The binder covers a face of β-strands on a nucleic acid-binding protein from Agaricomycetes, along with an adjoining loop and part of a helix. It is a nanobody, numbered sequentially, with binding loops CDR1, CDR2 and CDR3.

Target sequence: MPPMAFTGIVTKAGVMRKTATVTVSRLVAHPRTGKMLERSKKFLTHDEHNEMRLNDQVVIRNCPPISARKRFKLETVLKSPEREREEHHRRQAEEAAAAVKTQLQAAVA

Starting binder: QLQLVESGGGLVQAGGSMRLSCAASRNIEIYSMGWHRQAPGKQRELVAKIFTSDPEYADSVKGRFTISRDNTKNTVYLQMNSLKVEDTAVYYCAAKQIIFGLEYWGQGTQVTVSS

The predicted pose of the binder on its target:
């Protein structure tokens, strides 16, 4: 069997080198009523290249222990709201700078 | 099950301020937290939401309302300043699980702004 993998949310990043905390939630059926209950657990996750940002949606996979408490590693980043926000802000700043340059050139002419 | 309880609503004069609180029954780190409101005869509308460090606001409240969260207290706040009569509504706290899209809602708290 391949090692287990989980999808979760990065809830801590940038505190420890090459390490992030990923919170994994699951829906579990109540054995008597069948109602779906949400349960979650935190995993210390190895991030060799420091790719993870806070609030990223990621897939983590079980691996041989990297340290006493790290038994999972980053497999893929599915969505990165922080990187998407950074890219949007950068584009807006470039557009604003271009507009100012155009107004300045018109004023000088 | 995540339970949300709003508090802080009531009557306030126009131009006044009010702070709403939303206490969660467990840790809120993995949820997009938000405030919605519903005025009589109108559809419920998003007021503010926060998942990352950069909150989002409805245009009608930008510059007047501030959403914040304290994950150590499992609490979300809405600071409402420069209140107007049109801000009168029932305000609901909501949490959306990012992975599943499952939503949790509070019971609502009445905010009434008098002129």
């Amino acid at each position: 069997m391949p090692p287990m993998a989980f999808t979760g949310i990065v809830t801590k990043a940038g505190v420890m080198r090459k390490t992030a905390t990923v919170t994994v939630s699951r829906l579990v059926a109540h054995p008597r009523t069948g109602k779906m209950l949400e349960r979650s657990k935190k995993f210390l996750t190895h991030d060799e290249h420091n790719e993870m940002r806070l609030n990223d949606q990621v897939v983590i996979r079980n691996c041989p222990p990297i340290s006493a408490r790290k038994r999972f590693k980053l497999e893929t980043v599915l969505k990165s709201p922080e990187r998407e926000r950074e890219e949007h802000h950068r584009r807006q700043a470039e557009e604003a700078a271009a507009a100012v340059k155009t107004q300045l050139q018109a004023a000088v002419a | 099950q995540l339970q949300l309880v709003e508090s802080g609503g009531g009557l306030v004069q126009a131009g006044g301020s009010m702070r709403l609180s939303c206490a969660a029954s467990r840790n809120i780190e993995i949820y997009s937290m938000g405030w919605h409101r519903q005025a009589p005869g109108k559809q419920r509308e998003l007021v503010a939401k926060i998942f990352t460090s950069d909150p989002e606001y409805a245009d009608s409240v930008k510059g007047r309302f501030t959403i914040s969260r304290d994950n150590t207290k499992n609490t979300v706040y809405l600071q409402m300043n420069s209140l107007k009569v049109e801000d009168t509504a029932v305000y609901y706290c909501a949490a959306k699980q990012i992975i599943f899209g499952l939503e949790y809602w509070g019971q609502g708290t009445q905010v009434t702004v008098s002129s």

All structures and binding outcomes here are predicted, with nothing measured. Each mutant edits the baseline, the best binder so far, and is compared with it. Edits carry forward only when a mutant becomes the baseline.

Q: In CDR2, Phe51 and Thr52 both rest against target Asn55, and Thr52 also meets target Pro81. What does p.Phe51Tyr/p.Thr52Ser do?

A: Predicted affinity increases, and this mutant becomes the baseline. Both residues still touch Asn55, while Tyr51 hydrogen-bonds to its backbone and takes over the Pro81 contact. The added hydroxyl plausibly helps, though neither edit is tested alone.

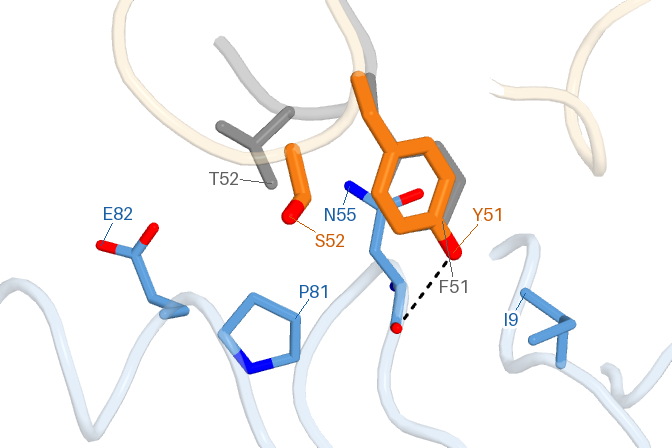
p.Phe51Tyr/p.Thr52Ser near target Asn55 and Pro81, with old side chains gray, new ones orange and target residues blue. Only one of the repeated predictions is pictured each time, with dashes for its possible hydrogen bonds; the text follows the consensus of the predictions, so the two can differ.

Q: In CDR1, Glu29 touches target Thr11 and forms a salt bridge with target Lys42, while Tyr31 hydrogen-bonds to target Glu38. How does p.Glu29Trp/p.Tyr31Arg fare?

A: Predicted binding is greatly reduced, with no reliable placement of the binder. Losing either polar interaction could be responsible, as could tryptophan's bulk.

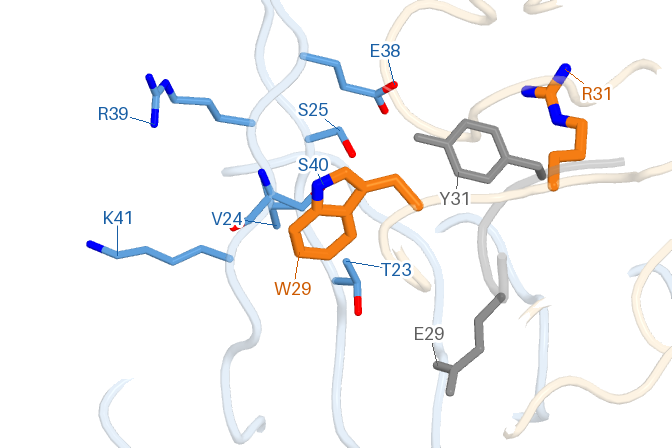
p.Glu29Trp/p.Tyr31Arg with target Thr23, Glu38 and Ser40.

Q: Binder Ile30 lies against target Ile9 and Thr23, and binder Asp54 pairs with target Arg85. What follows from p.Ile30Leu/p.Asp54Trp?

A: Predicted affinity decreases sharply, and the complex is uncertain. Tryptophan cannot keep the salt bridge, and leucine reshapes a nonpolar contact; either may matter.

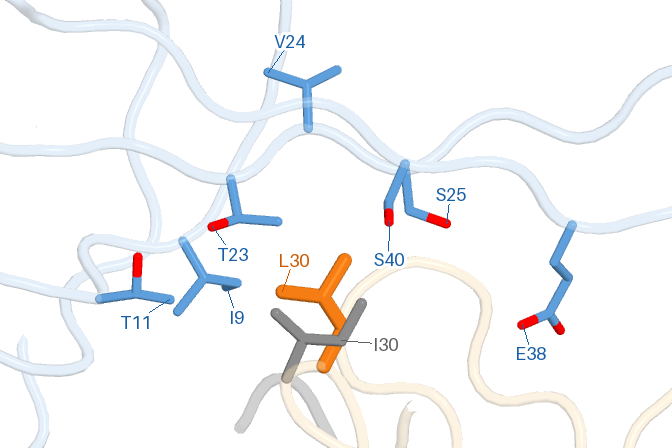
p.Ile30Leu beside target Ile9 and Thr23.

Q: Leu102 in CDR3 only grazes target Leu27. What is the effect of p.Leu102Val?

A: There is a large decrease in predicted affinity, and no dependable binding geometry emerges. Valine is shorter, but so faint a contact does not explain the loss.

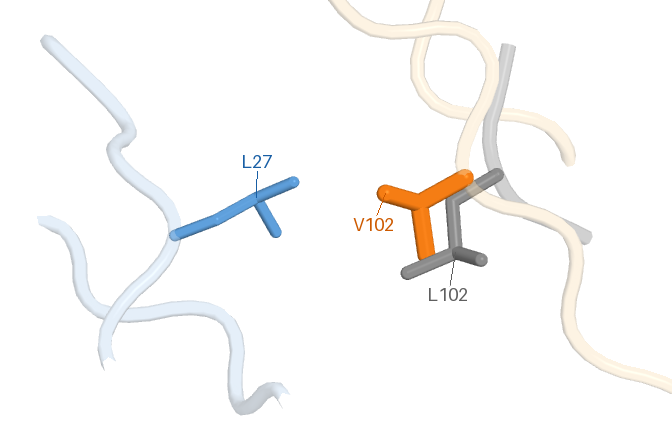
p.Leu102Val beside target Leu27.

Q: Gln97 in CDR3 hydrogen-bonds to target Ser25 and Glu38. What happens with p.Gln97Arg?

A: Predicted binding is strongly reduced, leaving the binder's position unresolved. Although arginine complements glutamate's charge, it is longer than glutamine and its side chain cannot accept hydrogen bonds, so it probably fits this site poorly.

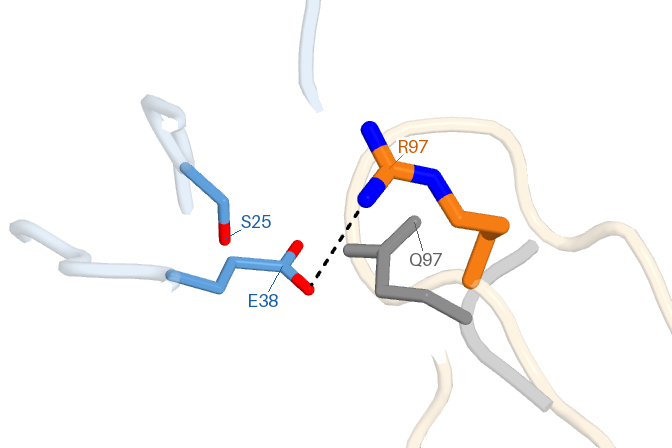
p.Gln97Arg with target Ser25 and Glu38.

Q: Binder Ile30 touches target Ile9 and Thr23, while Phe100 in CDR3 covers target Ser25, Leu27 and Glu38. How does p.Ile30Asn/p.Phe100Leu compare?

A: Predicted affinity decreases steeply, without a trustworthy interface. Polar asparagine may be a poor partner for target Ile9, but this mutant alone cannot separate the edits.

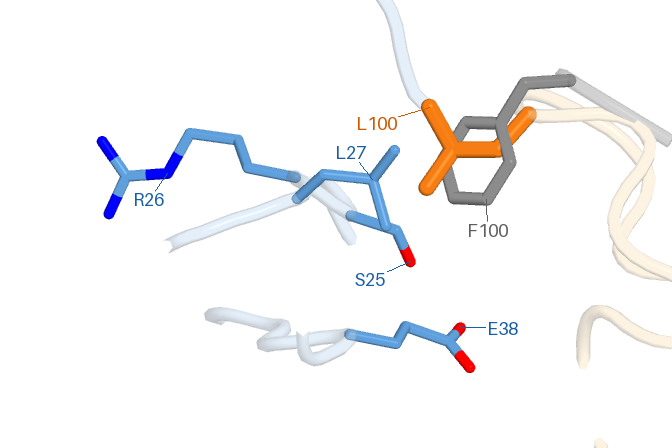
p.Phe100Leu among target Ser25, Arg26, Leu27 and Glu38.

Q: With binder Ile30 against target Ile9 and Thr23, and binder Leu102 brushing target Leu27, what does p.Ile30Pro/p.Leu102Val do?

A: Predicted binding is much reduced, and the docking is unclear. The valine edit causes a large loss by itself, so proline's own effect is unknown.

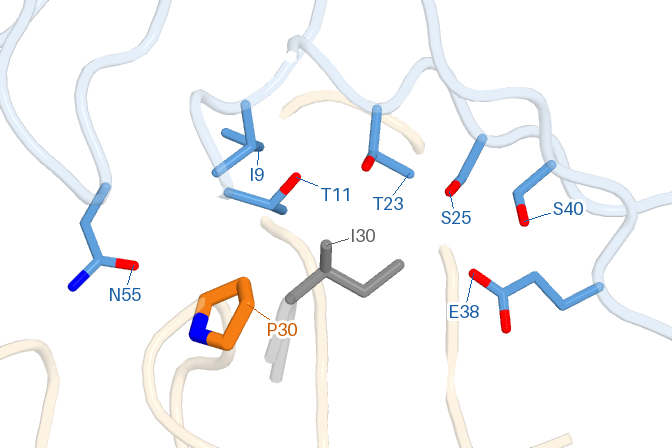
p.Ile30Pro near target Ile9, Thr11 and Thr23.

Q: Binder Tyr51 hydrogen-bonds to the backbone of target Asn55 and leans on target Pro81. What comes of p.Tyr51Thr?

A: Predicted affinity decreases greatly, and the binder cannot be placed with confidence. Threonine has a hydroxyl too, but likely lacks the reach and packing surface of an aromatic ring.

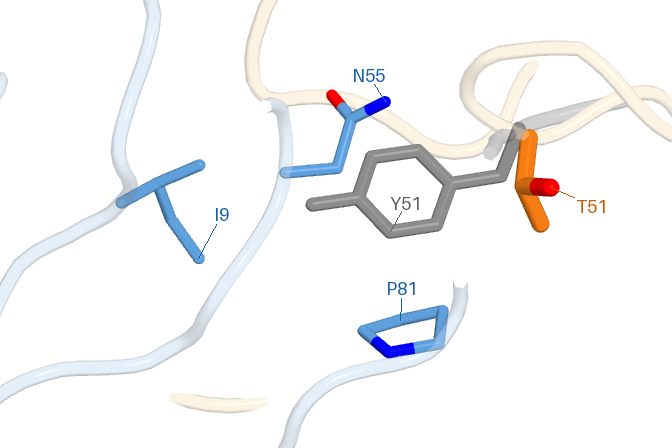
p.Tyr51Thr with target Ile9, Asn55 and Pro81.

Q: Binder Phe100 sits over target Ser25, Leu27 and Glu38. How does p.Phe100Leu fare alone?

A: Predicted binding is improved, giving a new baseline. Leu100 contacts target Ser25, Arg26 and Glu38. Elsewhere, binder Ser52 gains a hydrogen bond to target Asn55, and binder Gln97 settles against target Glu38. The smaller side chain may let the loops seat better. This also implicates Asn30 in the earlier paired loss.

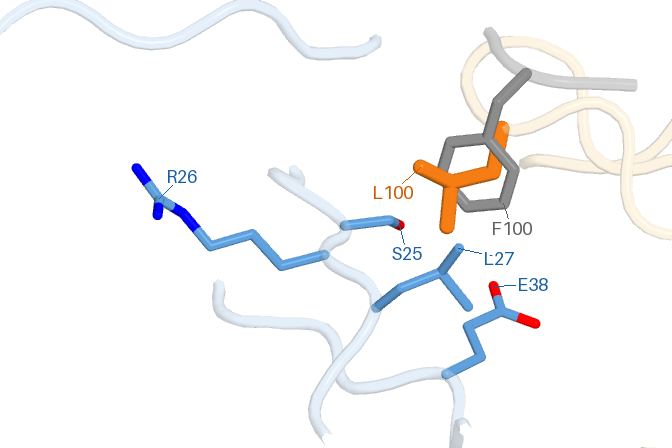
p.Phe100Leu beside target Ser25, Arg26, Leu27 and Glu38.

Q: Binder Leu100 meets target Ser25, Arg26 and Glu38, and binder Leu102 now rests on target Leu27 and Glu38. What about p.Leu100Ile/p.Leu102Asp?

A: Predicted affinity decreases markedly, with no credible complex. Aspartate may be repelled by target Glu38, although isoleucine's different branching could also contribute.

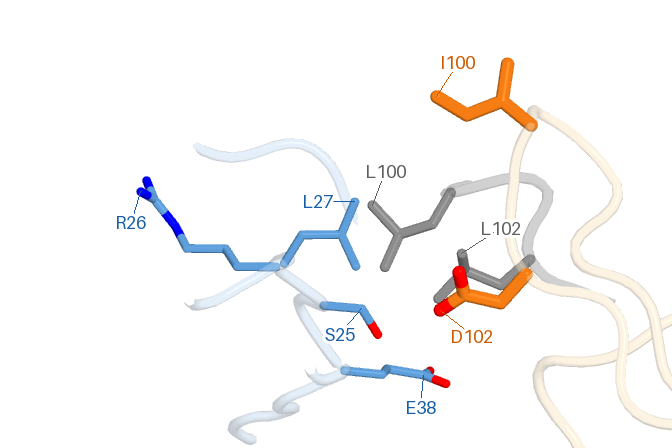
p.Leu100Ile/p.Leu102Asp with target Ser25, Leu27 and Glu38.

Q: Binder Tyr31 both lies against target Glu38 and hydrogen-bonds to it. What does p.Tyr31Trp change?

A: Predicted binding is severely reduced, and the new contacts are uncertain. Tryptophan is aromatic but bulkier and has no hydroxyl, so it probably cannot reproduce tyrosine's bond to the carboxylate.

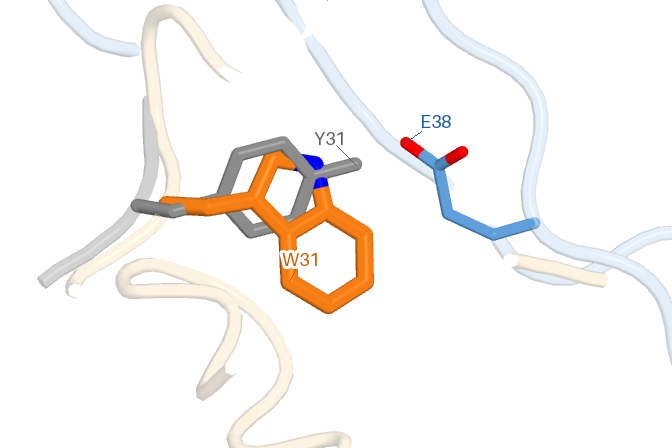
p.Tyr31Trp beside target Glu38.

Q: Binder Ser52 hydrogen-bonds to target Asn55, while binder Leu100 touches target Ser25, Arg26 and Glu38. What results from p.Ser52Gln/p.Leu100Tyr?

A: A large decrease in predicted affinity follows, with no settled orientation. Both side chains grow, so crowding at either site is possible.

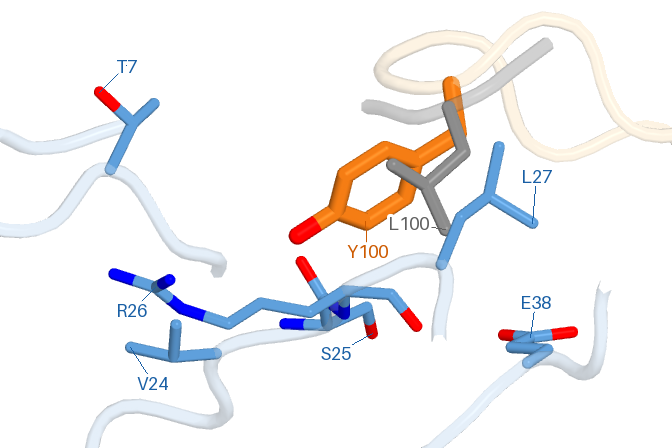
p.Leu100Tyr near target Ser25, Arg26, Leu27 and Glu38.

Q: How does p.Ser52His fare, replacing the serine that hydrogen-bonds to target Asn55?

A: Predicted binding is greatly reduced, and the modelled arrangement is unreliable. A rigid imidazole ring may not fit where serine's small hydroxyl does.

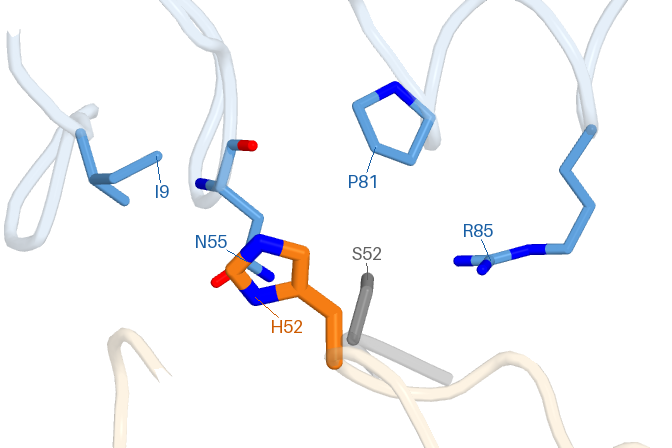
p.Ser52His with target Asn55, Pro81 and Arg85.

Q: At that same serine, bonded to target Asn55, what does p.Ser52Leu do?

A: Predicted affinity decreases. Leu52 touches target Asn55 and Pro81 but loses serine's hydrogen bond, and binder Tyr51 loses its bond to the Asn55 backbone. Together with histidine, this suggests the position favors a small polar residue.

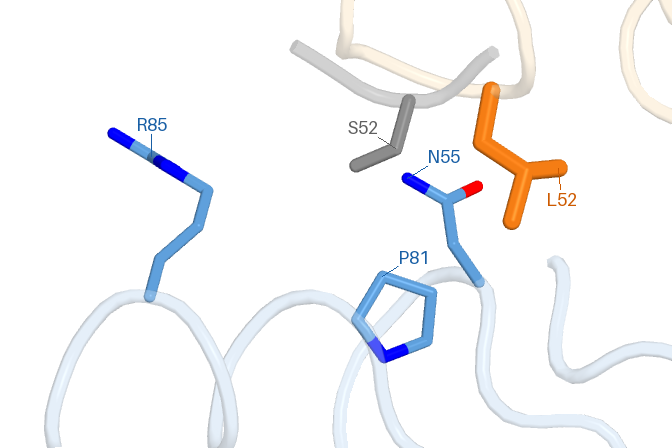
p.Ser52Leu beside target Asn55, Pro81 and Arg85.

Q: Ile98 in CDR3 presses against target Ile9 and Gln57. What happens with p.Ile98Thr?

A: Predicted binding is sharply reduced, with no convincing fit. Threonine keeps the branching but is smaller and more polar, which likely weakens hydrophobic contact with Ile9.

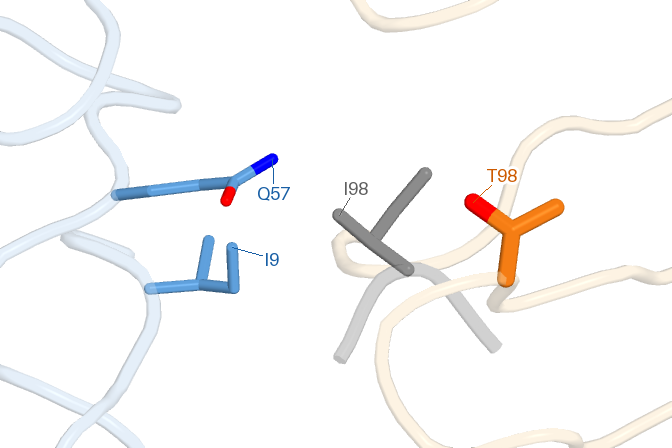
p.Ile98Thr with target Ile9 and Gln57.

Q: Neighboring binder Ile99 contacts target Thr7, Ile9 and Gln57. How does p.Ile99Leu compare?

A: Predicted affinity decreases steeply, leaving the interface undefined. The two residues match in size and are both nonpolar, so shape may matter: isoleucine branches at the β-carbon, next to the backbone, and leucine farther out.

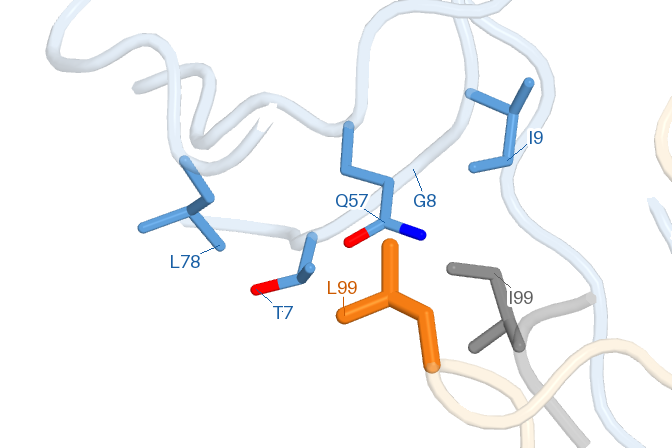
p.Ile99Leu near target Thr7, Ile9 and Gln57.

Q: In the current baseline, binder Glu29 touches target Thr11 and makes no salt bridge. What is the effect of p.Glu29Ile?

A: Predicted affinity increases, and the edit joins the baseline. Ile29 contacts target Thr11 and Leu54, and its backbone hydrogen-bonds to target Asn55. Binder Leu100 gains contact with target Leu27, while binder Ile98 loses target Gln57. A nonpolar side chain probably suits the Leu54 patch better than an unpaired charge.

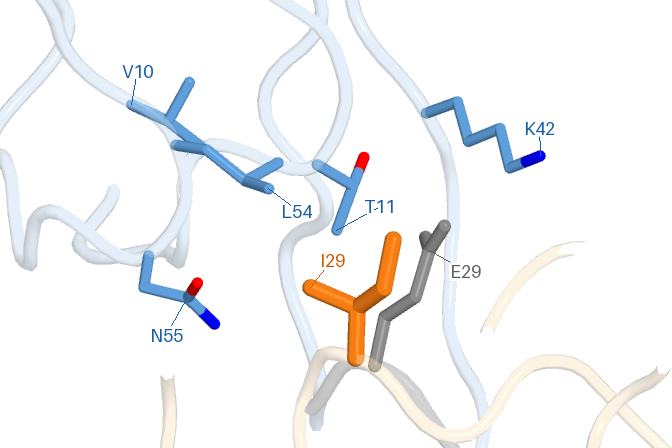
p.Glu29Ile with target Thr11, Lys42, Leu54 and Asn55.

Q: Binder Ile99 now rests on target Ile9 and Gln57. What does p.Ile99Val do?

A: Predicted binding is essentially unchanged, so the baseline keeps isoleucine. Val99 holds on to target Ile9 and trades Gln57 for Thr7. Valine shares isoleucine's β-branching, which may explain why it is tolerated where leucine is not.

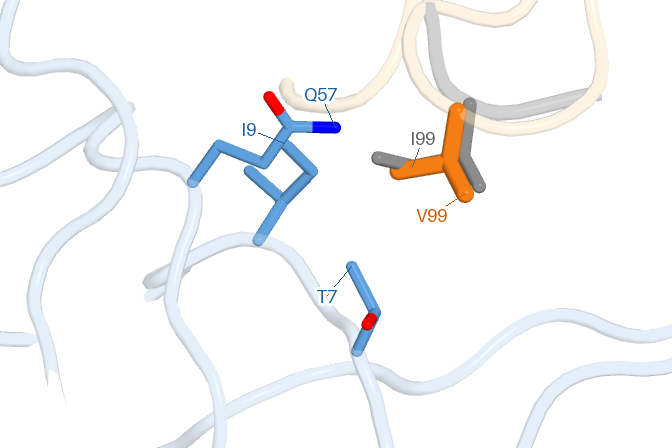
p.Ile99Val beside target Thr7, Ile9 and Gln57.

The best design overall carries p.Glu29Ile/p.Phe51Tyr/p.Thr52Ser/p.Phe100Leu, and its predicted binding is greatly improved over the start. In its confidently modelled interface, binder Ser52 still touches target Asn55 but hydrogen-bonds to target Arg85.

Final binder: QLQLVESGGGLVQAGGSMRLSCAASRNIIIYSMGWHRQAPGKQRELVAKIYSSDPEYADSVKGRFTISRDNTKNTVYLQMNSLKVEDTAVYYCAAKQIILGLEYWGQGTQVTVSS

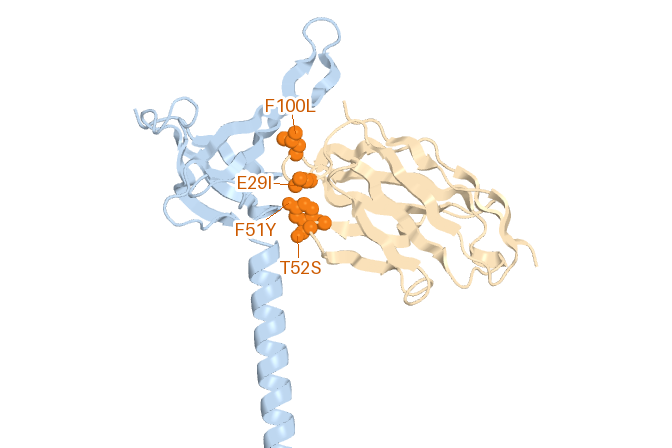
The whole final complex, with the target pale blue, the binder pale orange and side chains that differ from the start as orange spheres.

For this target, the predictions favor closely fitted aliphatic side chains along the strands. These are binder Ile29 at target Thr11 and Leu54, binder Ile30, Ile98 and a β-branched Ile99 or Val99 around target Ile9, and binder Leu100 and Leu102 at target Leu27.

They also favor two polar anchors. Target Glu38 takes hydrogen bonds from the binder's neutral Tyr31, Gln97 and Tyr104. Target Asn55 and Arg85 are served by the binder's aromatic Tyr51, small Ser52 and acidic Asp54. Support for Tyr104 and Asp54 rests on contacts, since neither is edited alone.

In the binder, the predictions argue against bulk at 52, tryptophan at 31, arginine at 97, threonine at 51 or 98, and probably asparagine at 30. Even conservative swaps, leucine at 99 or valine at 102, carry a large cost in predicted affinity.